User: The target is a DUF4145 domain-containing protein from Flavobacterium.

Target sequence: MKSIYNSYDTRELIERIDLLEENSKTLDGKLTAEMLYRQMLIELDIAFGKQDIKVSGLKKSLSVVFKNYFIKNALTQESHDYYYRKSPKELNTLELKLEVIQKINRIGNQGKHAIMKMHHPFWGKMTYHDWDKFVWDYMDNHLKQFGV

Starting binder: DRAAIEREYREQIQRYQDALALLAWVRARIARGGVSGAEAEELLRIGLRRIDDAERSFREFLERVRRERRR

Folding the sequences together gives this model.
């Protein structure tokens, strides 16, 4: 089983990201590599405790039910608008790509010590296992949307 | 306070280590081939800029600590 806490497994994610070109799009043609990088940065920054995202109490109550759905369906035009607002606007697509690679490298090298927050604003309490499954499946599913 | 200073020191070290790891990845990526000379220059520029940024941040942190100790 693959794990973000294993540097060999995170090398796989980085190699898949490296296959993306600046003009890469999802297989349906709707979303861009830039959109993917912005989403990945925000989710990784949440794990690192560097992003403060507010969510309603009602939304928190439903978060466990929606987590598996979100993992499979997060990359949409609607979600892109949210992530764009929360991510660095001054970085070009290549700079965003390298930021993602750097953060994935950190997790692979540090293992679970890279995780600084045991809580996700949407999904609630998060064990190290929950973070591992969430981040891996999130990255894997979204890279597959790009055919990589 | 001393705990906050220690936390920031660790963050500065992490930032620097991250920048070094990125530059190492950039060097390995270029060595693998399949990038143009222009692509290699851009990758190196970004990697080196991250090192410079981390060094500047750390220097600024140390100067803040020095000023606080003089008071």
């Amino acid at each position: 089983m693959k794990s973000i806490y294993n540097s060999y497994d995170t090398r796989e994610l980085i190699e898949r990201i490296d296959l993306l070109e600046e003009n890469s799009k999802t297989l349906d043609g709707k979303l861009t590599a830039e959109m993917l990088y912005r989403q990945m940065l925000i989710e990784l920054d949440i794990a690192f405790g560097k992003q403060d995202i507010k969510v309603s109490g009602l939304k928190k109550s439903l978060s466990v039910v929606f987590k598996n759905y979100f993992i499979k369906n997060a990359l949409t035009q609607e979600s892109h608008d949210y992530y764009y607002r929360k991510s660095p606007k001054e970085l070009n697509t290549l700079e965003l790509k390298l930021e993602v690679i750097q953060k994935i490298n950190r997790i692979g090298n540090q293992g679970k010590h890279a995780i600084m927050k045991m809580h996700h604003p949407f999904w609630g309490k998060m064990t190290y296992h929950d973070w591992d499954k969430f981040v891996w499946d999130y990255m894997d599913n979204h890279l597959k949307q790009f055919g990589v | 306070d001393r705990a906050a200073i220690e936390r920031e020191y660790r963050e500065q070290i992490q930032r620097y280590q991250d920048a070094l790891a990125l530059l190492a990845w950039v060097r390995a990526r270029i060595a693998r081939g399949g990038v143009s000379g222009a692509e290699a220059e851009e990758l190196l520029r970004i990697g080196l800029r991250r090192i410079d940024d981390a060094e500047r941040s750390f220097r600024e942190f140390l100067e803040r600590v020095r000023r606080e100790r003089r008071r």

Every structure and outcome here is predicted, and none comes from measurement.

What does changing the binder's E to R at position 39 do?

Advisor: E39, on helix 2, has no steady contact with the target. With arginine, the binder is predicted to bind more tightly, and this becomes the template, the design that further changes build on. R39 forms a salt bridge with target E22 and rests against target L94, so its positive charge and long side chain probably both suit this spot.

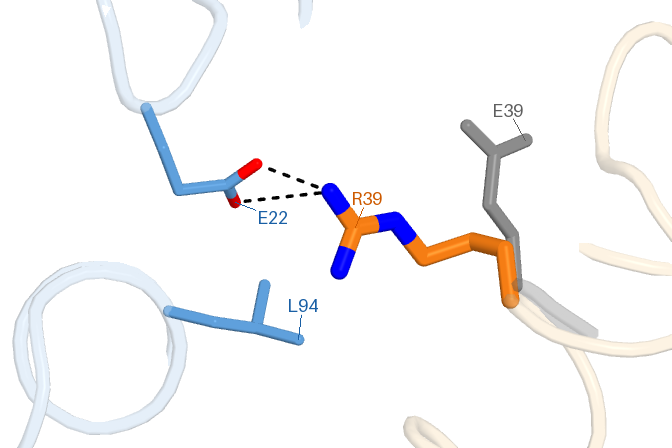
E to R at position 39, with the old side chain in gray, the new one in orange, and target E22 and L94 in blue. Only one of the repeated predictions is pictured each time, with dashes for its possible hydrogen bonds; the text goes by what most predictions agree on, which may be fewer bonds.

User: What about L to Y at position 22?

Advisor: L22, on helix 1, sits against target L98 and Q102. Predicted affinity decreases sharply, so the template keeps leucine. No reliable binding arrangement emerges, perhaps because tyrosine's ring is too bulky for the space.

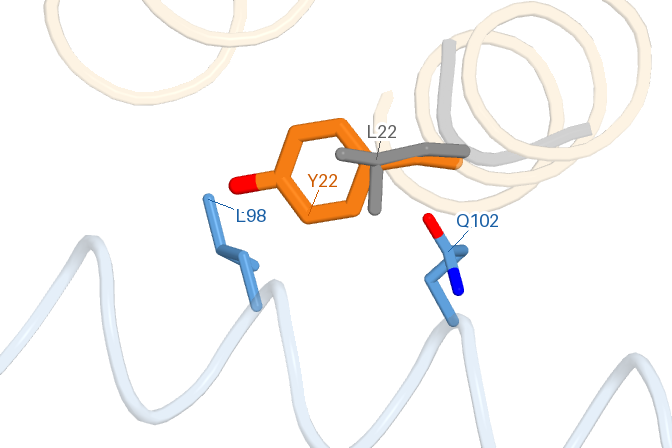
L to Y at position 22, with target L98 and Q102.

User: And R to A at position 39?

Advisor: R39 pairs with target E22 and touches target L94. Alanine brings a large predicted loss, and arginine stays. The variant cannot be placed on the target with confidence. Losing those contacts probably contributes, but is not a full explanation, since the starting glutamate also lacks them.

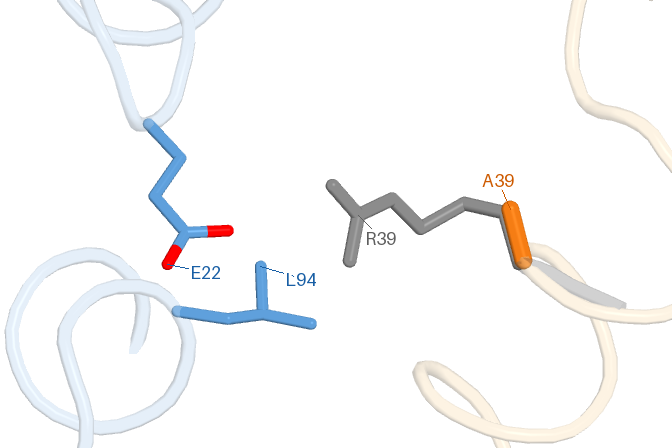
R to A at position 39, beside target E22 and L94.

User: How does L to V at position 22 fare?

Advisor: This replaces the leucine lying against target L98 and Q102. The variant ranks far lower than the template and is set aside. It has no dependable bound structure. Valine is shorter and less favorable in a helix; together with the tyrosine trial, this suggests that the position needs leucine's shape as well as its hydrophobicity.

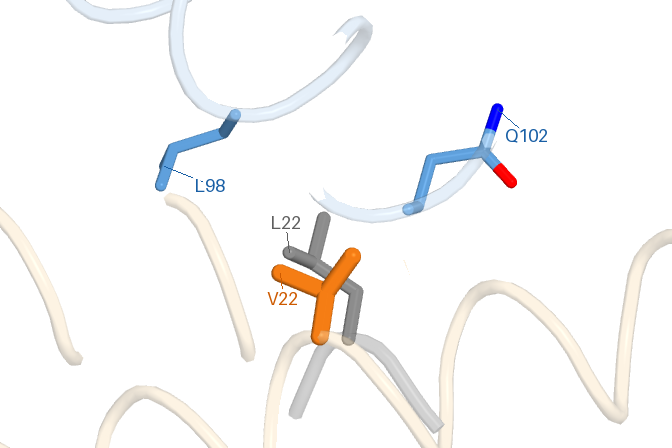
L to V at position 22, next to target L98 and Q102.

User: What happens with Q to L at position 17?

Advisor: Q17, on helix 1, makes no lasting contact with the target. The variant is predicted to bind much more weakly, so glutamine remains. Its placement on the target is uncertain, and the contacts do not explain the loss.

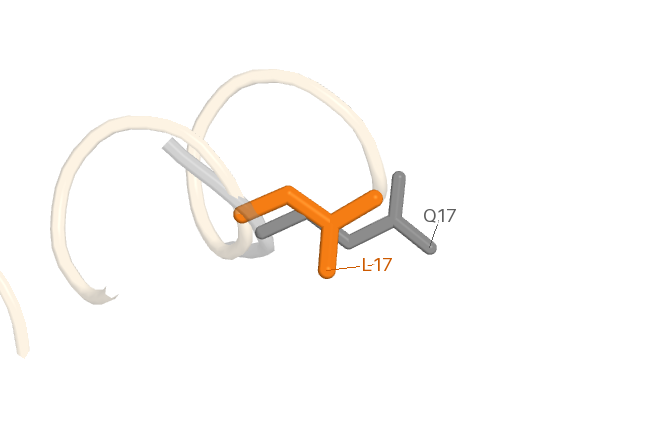
Q to L at position 17, with no target residue near enough to draw.

User: And R to E at position 15?

Advisor: R15, also on helix 1, has no steady partner on the target. Predicted affinity increases, and E15 joins the template. It forms salt bridges with target K50 and R106. Binder E11 now pairs with both as well, and binder Q14 settles against target Q110. A likely reason is that reversing the charge relieves repulsion from this positive patch.

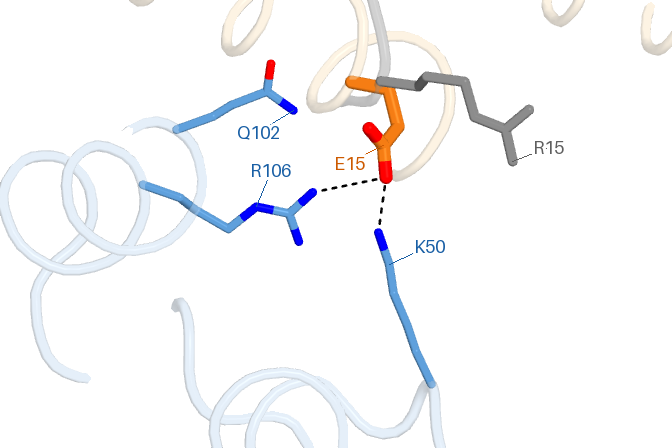
R to E at position 15, with target K50, Q102 and R106.

User: What does E to Y at position 11 do?

Advisor: E11, on helix 1, makes salt bridges with target K50 and R106. The result is a predicted loss, and the template is unchanged. Y11 leans on K50 but forms neither bridge, while binder Q14 and D18 lose their packing against target Q110 and R106, respectively. A bulky, neutral ring may unsettle this charged region.

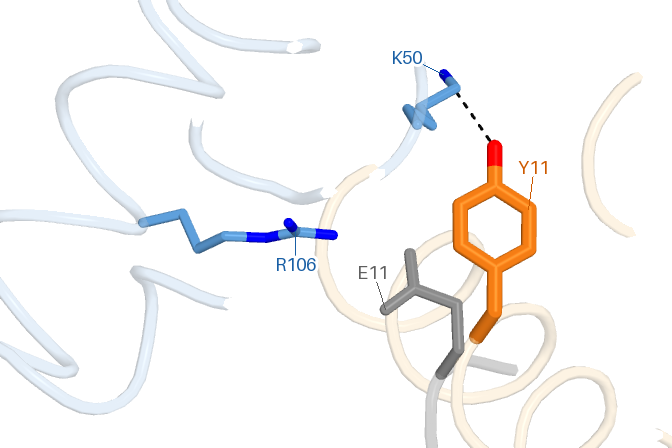
E to Y at position 11, beside target K50 and R106.

User: What about Q to F at position 14 together with D to V at position 18?

Advisor: On helix 1, Q14 touches target R106 and Q110 and hydrogen-bonds to the latter. Binder D18 lies against target Q102 and R106, forming a salt bridge with the arginine. The pair ranks far lower, and neither change is kept. No convincing complex is predicted. Removing an acid beside R106 is a plausible cause, but this trial cannot separate the two changes.

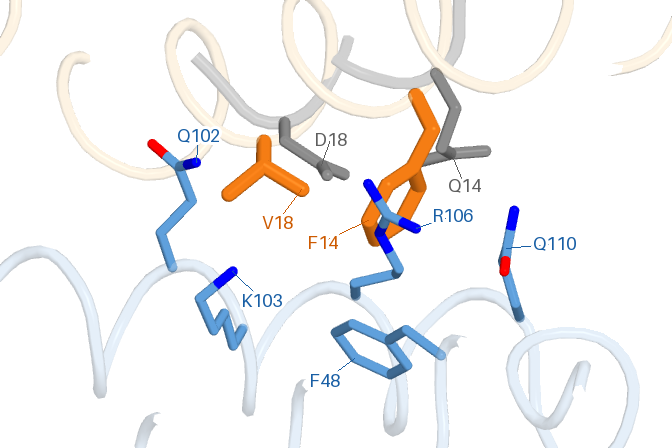
Q to F at position 14 and D to V at position 18, with target residues including Q102, R106 and Q110.

User: And E to S at position 15?

Advisor: E15 pairs with target K50 and R106. Predicted affinity is about the same, so the template keeps glutamate. S15 only grazes those residues, which suggests that the earlier predicted gain owes more to removing arginine than to E15's own salt bridges.

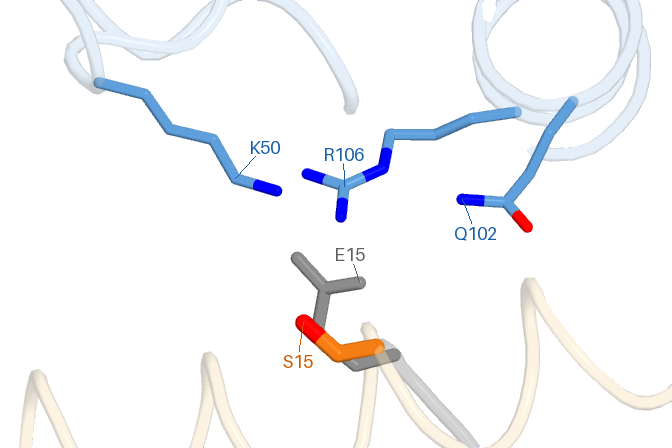
E to S at position 15, near target K50, Q102 and R106.

User: How about Q to T at position 14 with R to K at position 49?

Advisor: Q14 contacts target R106 and hydrogen-bonds to target Q110, while R49, on helix 2, forms a salt bridge with target E95. The variant ranks about level with the template, which stays as it is. T14 touches only R106, and K49 has no steady contact. Neither the hydrogen bond nor that bridge seems essential.

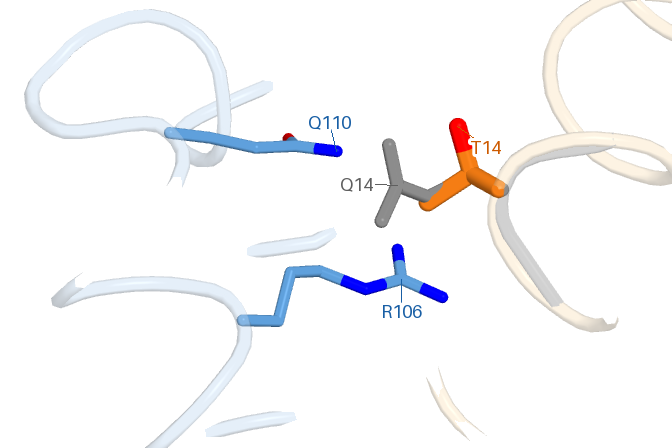
Q to T at position 14, with target R106 and Q110.

User: What comes of R to Y at position 29 with E to I at position 42?

Advisor: R29, on helix 1, lies against the target's D18 in a salt bridge, and E42, on helix 2, touches target L94. Predicted affinity decreases greatly, and both changes are dropped. The binder has no clear position on the target. Losing the charge pair may be responsible, though the change at position 42 could matter too.

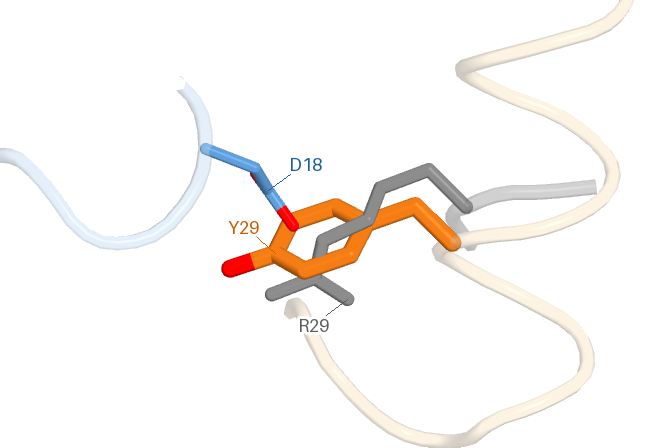
R to Y at position 29, beside the target's D18.

User: And Q to L at position 14?

Advisor: Q14 rests against target R106 and Q110, with a hydrogen bond to Q110. There is no appreciable predicted gain or loss, and glutamine stays. L14 still touches Q110, but its side chain cannot hydrogen-bond, again suggesting that this bond is dispensable.

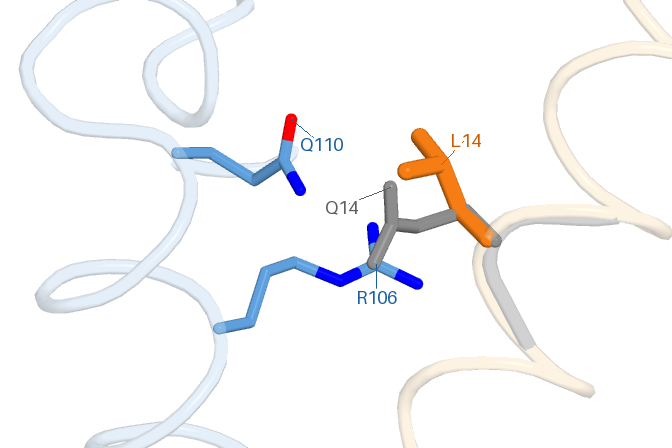
Q to L at position 14, next to target R106 and Q110.

User: What does D to P at position 18 do?

Advisor: The binder's D18 contacts target Q102 and pairs with target R106. With proline, the binder is predicted to bind far more weakly, so aspartate is retained. No trustworthy bound arrangement appears. Proline removes the charge and lacks the backbone hydrogen-bond donor a helix needs, so it may distort helix 1 as well as break the bridge.

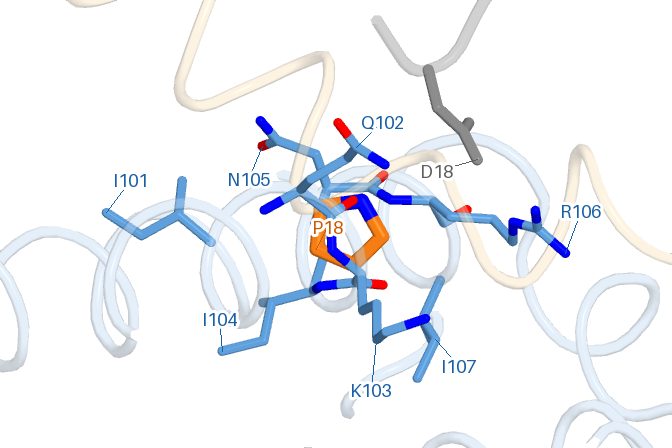
D to P at binder position 18, with target residues I101 through I107.

User: What about D to N at position 1 with R to F at position 50?

Advisor: D1, in a loop at the binder's start, has no steady target contact. R50, on helix 2, forms a salt bridge with target E99 and hydrogen-bonds to target Q102 and the backbone of target E95. This variant ranks higher and becomes the template, carrying both changes. N1 still has no partner, while F50 lies against target L98, E99 and Q102. Binder L22 gains contact with target I101, although Q14 loses its packing and E15 its bridge with target R106. The ring plausibly extends the hydrophobic contact around L98, but neither change is tried alone, so the credit is uncertain.

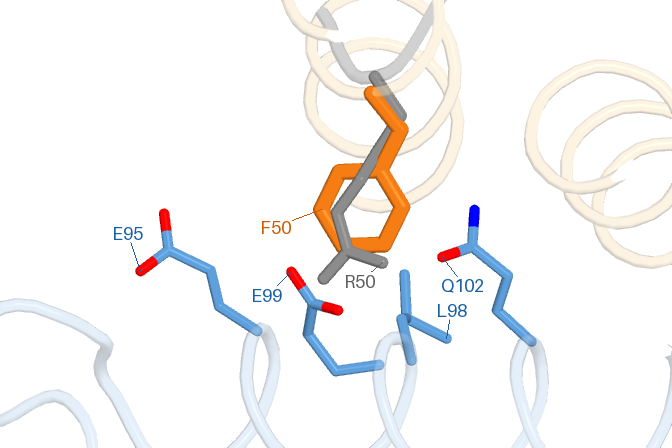
R to F at position 50, with target E95, L98, E99 and Q102.

User: How does E to S at position 11 with L to M at position 43 fare?

Advisor: E11 pairs with target K50 and R106, and L43, on helix 2, sits against target L94 and L98. Predicted affinity is essentially unchanged, and neither change is adopted. S11 makes no steady contact, M43 touches only L94, and binder E15 regains its bridge to R106. E15 may be covering for the missing acid, while methionine keeps position 43 hydrophobic. The earlier predicted loss with Y11 may therefore reflect bulk as well as charge.

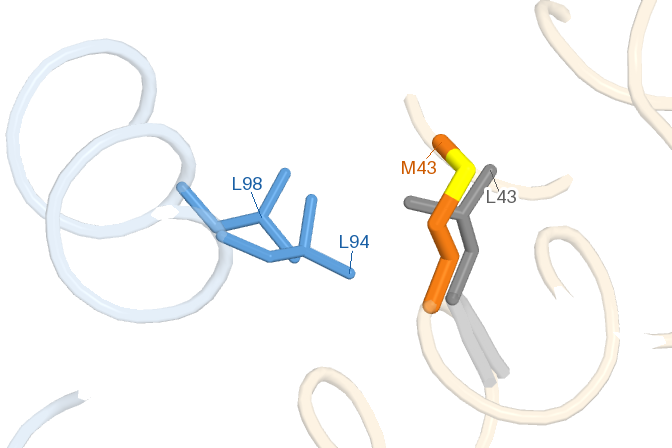
L to M at position 43, beside target L94 and L98.

User: And L to K at position 43?

Advisor: L43 nestles against target L94 and L98. Lysine gives a large predicted loss, so leucine stays. The complex cannot be modelled with confidence, probably because burying a charge against two leucines is costly.

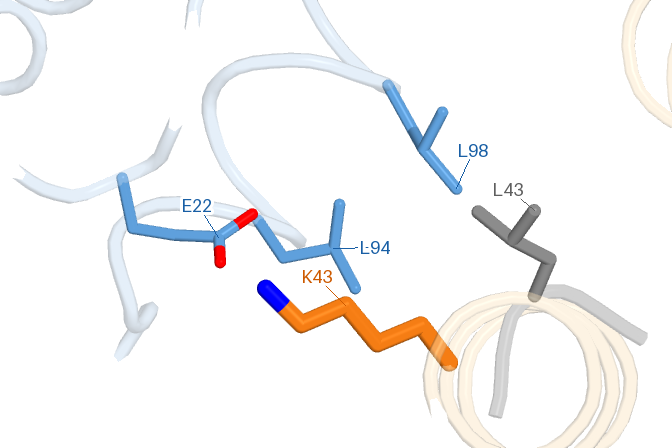
L to K at position 43, with target E22, L94 and L98.

User: Which design is best overall, and what does this target want from a binder?

Advisor: The best design combines D to N at position 1, R to E at position 15, E to R at position 39 and R to F at position 50. It is predicted to bind much more tightly than the starting binder, with a confidently modelled interface.

Its sequence: NRAAIEREYREQIQEYQDALALLAWVRARIARGGVSGARAEELLRIGLRFIDDAERSFREFLERVRRERRR

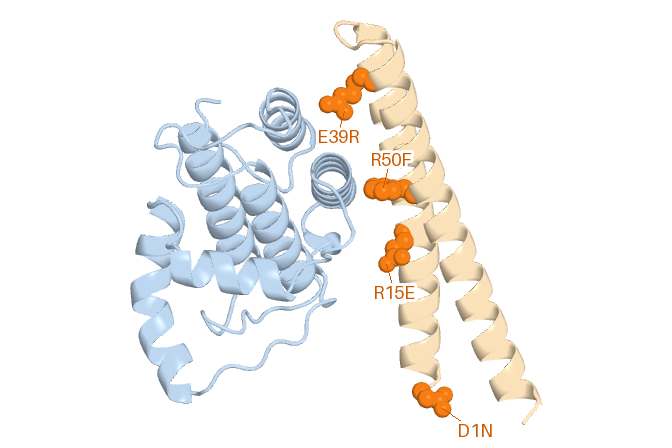
The whole final complex, with the target in pale blue, the binder in pale orange, and side chains that differ from the start as orange spheres.

The predictions favor a hydrophobic center flanked by complementary charges. In the center, binder L22, W25, L43, I46 and F50 together cover target I14, L94, L98 and I101. Leucine is preferred at position 22, position 43 appears to accept leucine or methionine, and phenylalanine seems to suit position 50. W25 and I46 are never varied, so their roles rest on contacts alone.

On one flank, binder R29 and R32 meet the target's D18, and R39 meets target E22, with the most direct support for arginine at position 39. On the other, binder E11, E15 and D18 face the positive patch of target K50 and R106. Serine seems tolerated at position 11 or 15 when the other is acidic. Position 14 accepts glutamine, threonine or leucine, and the bridge from R49 to target E95 appears optional.

The predictions argue against tyrosine or valine at binder position 22, lysine at 43, alanine at 39, arginine at 15, tyrosine at 11, proline at 18 and, for unclear reasons, leucine at 17. They also disfavor the paired changes that put hydrophobic residues at positions 14 and 18, or at 29 and 42, each of which removes a charge that complements the target.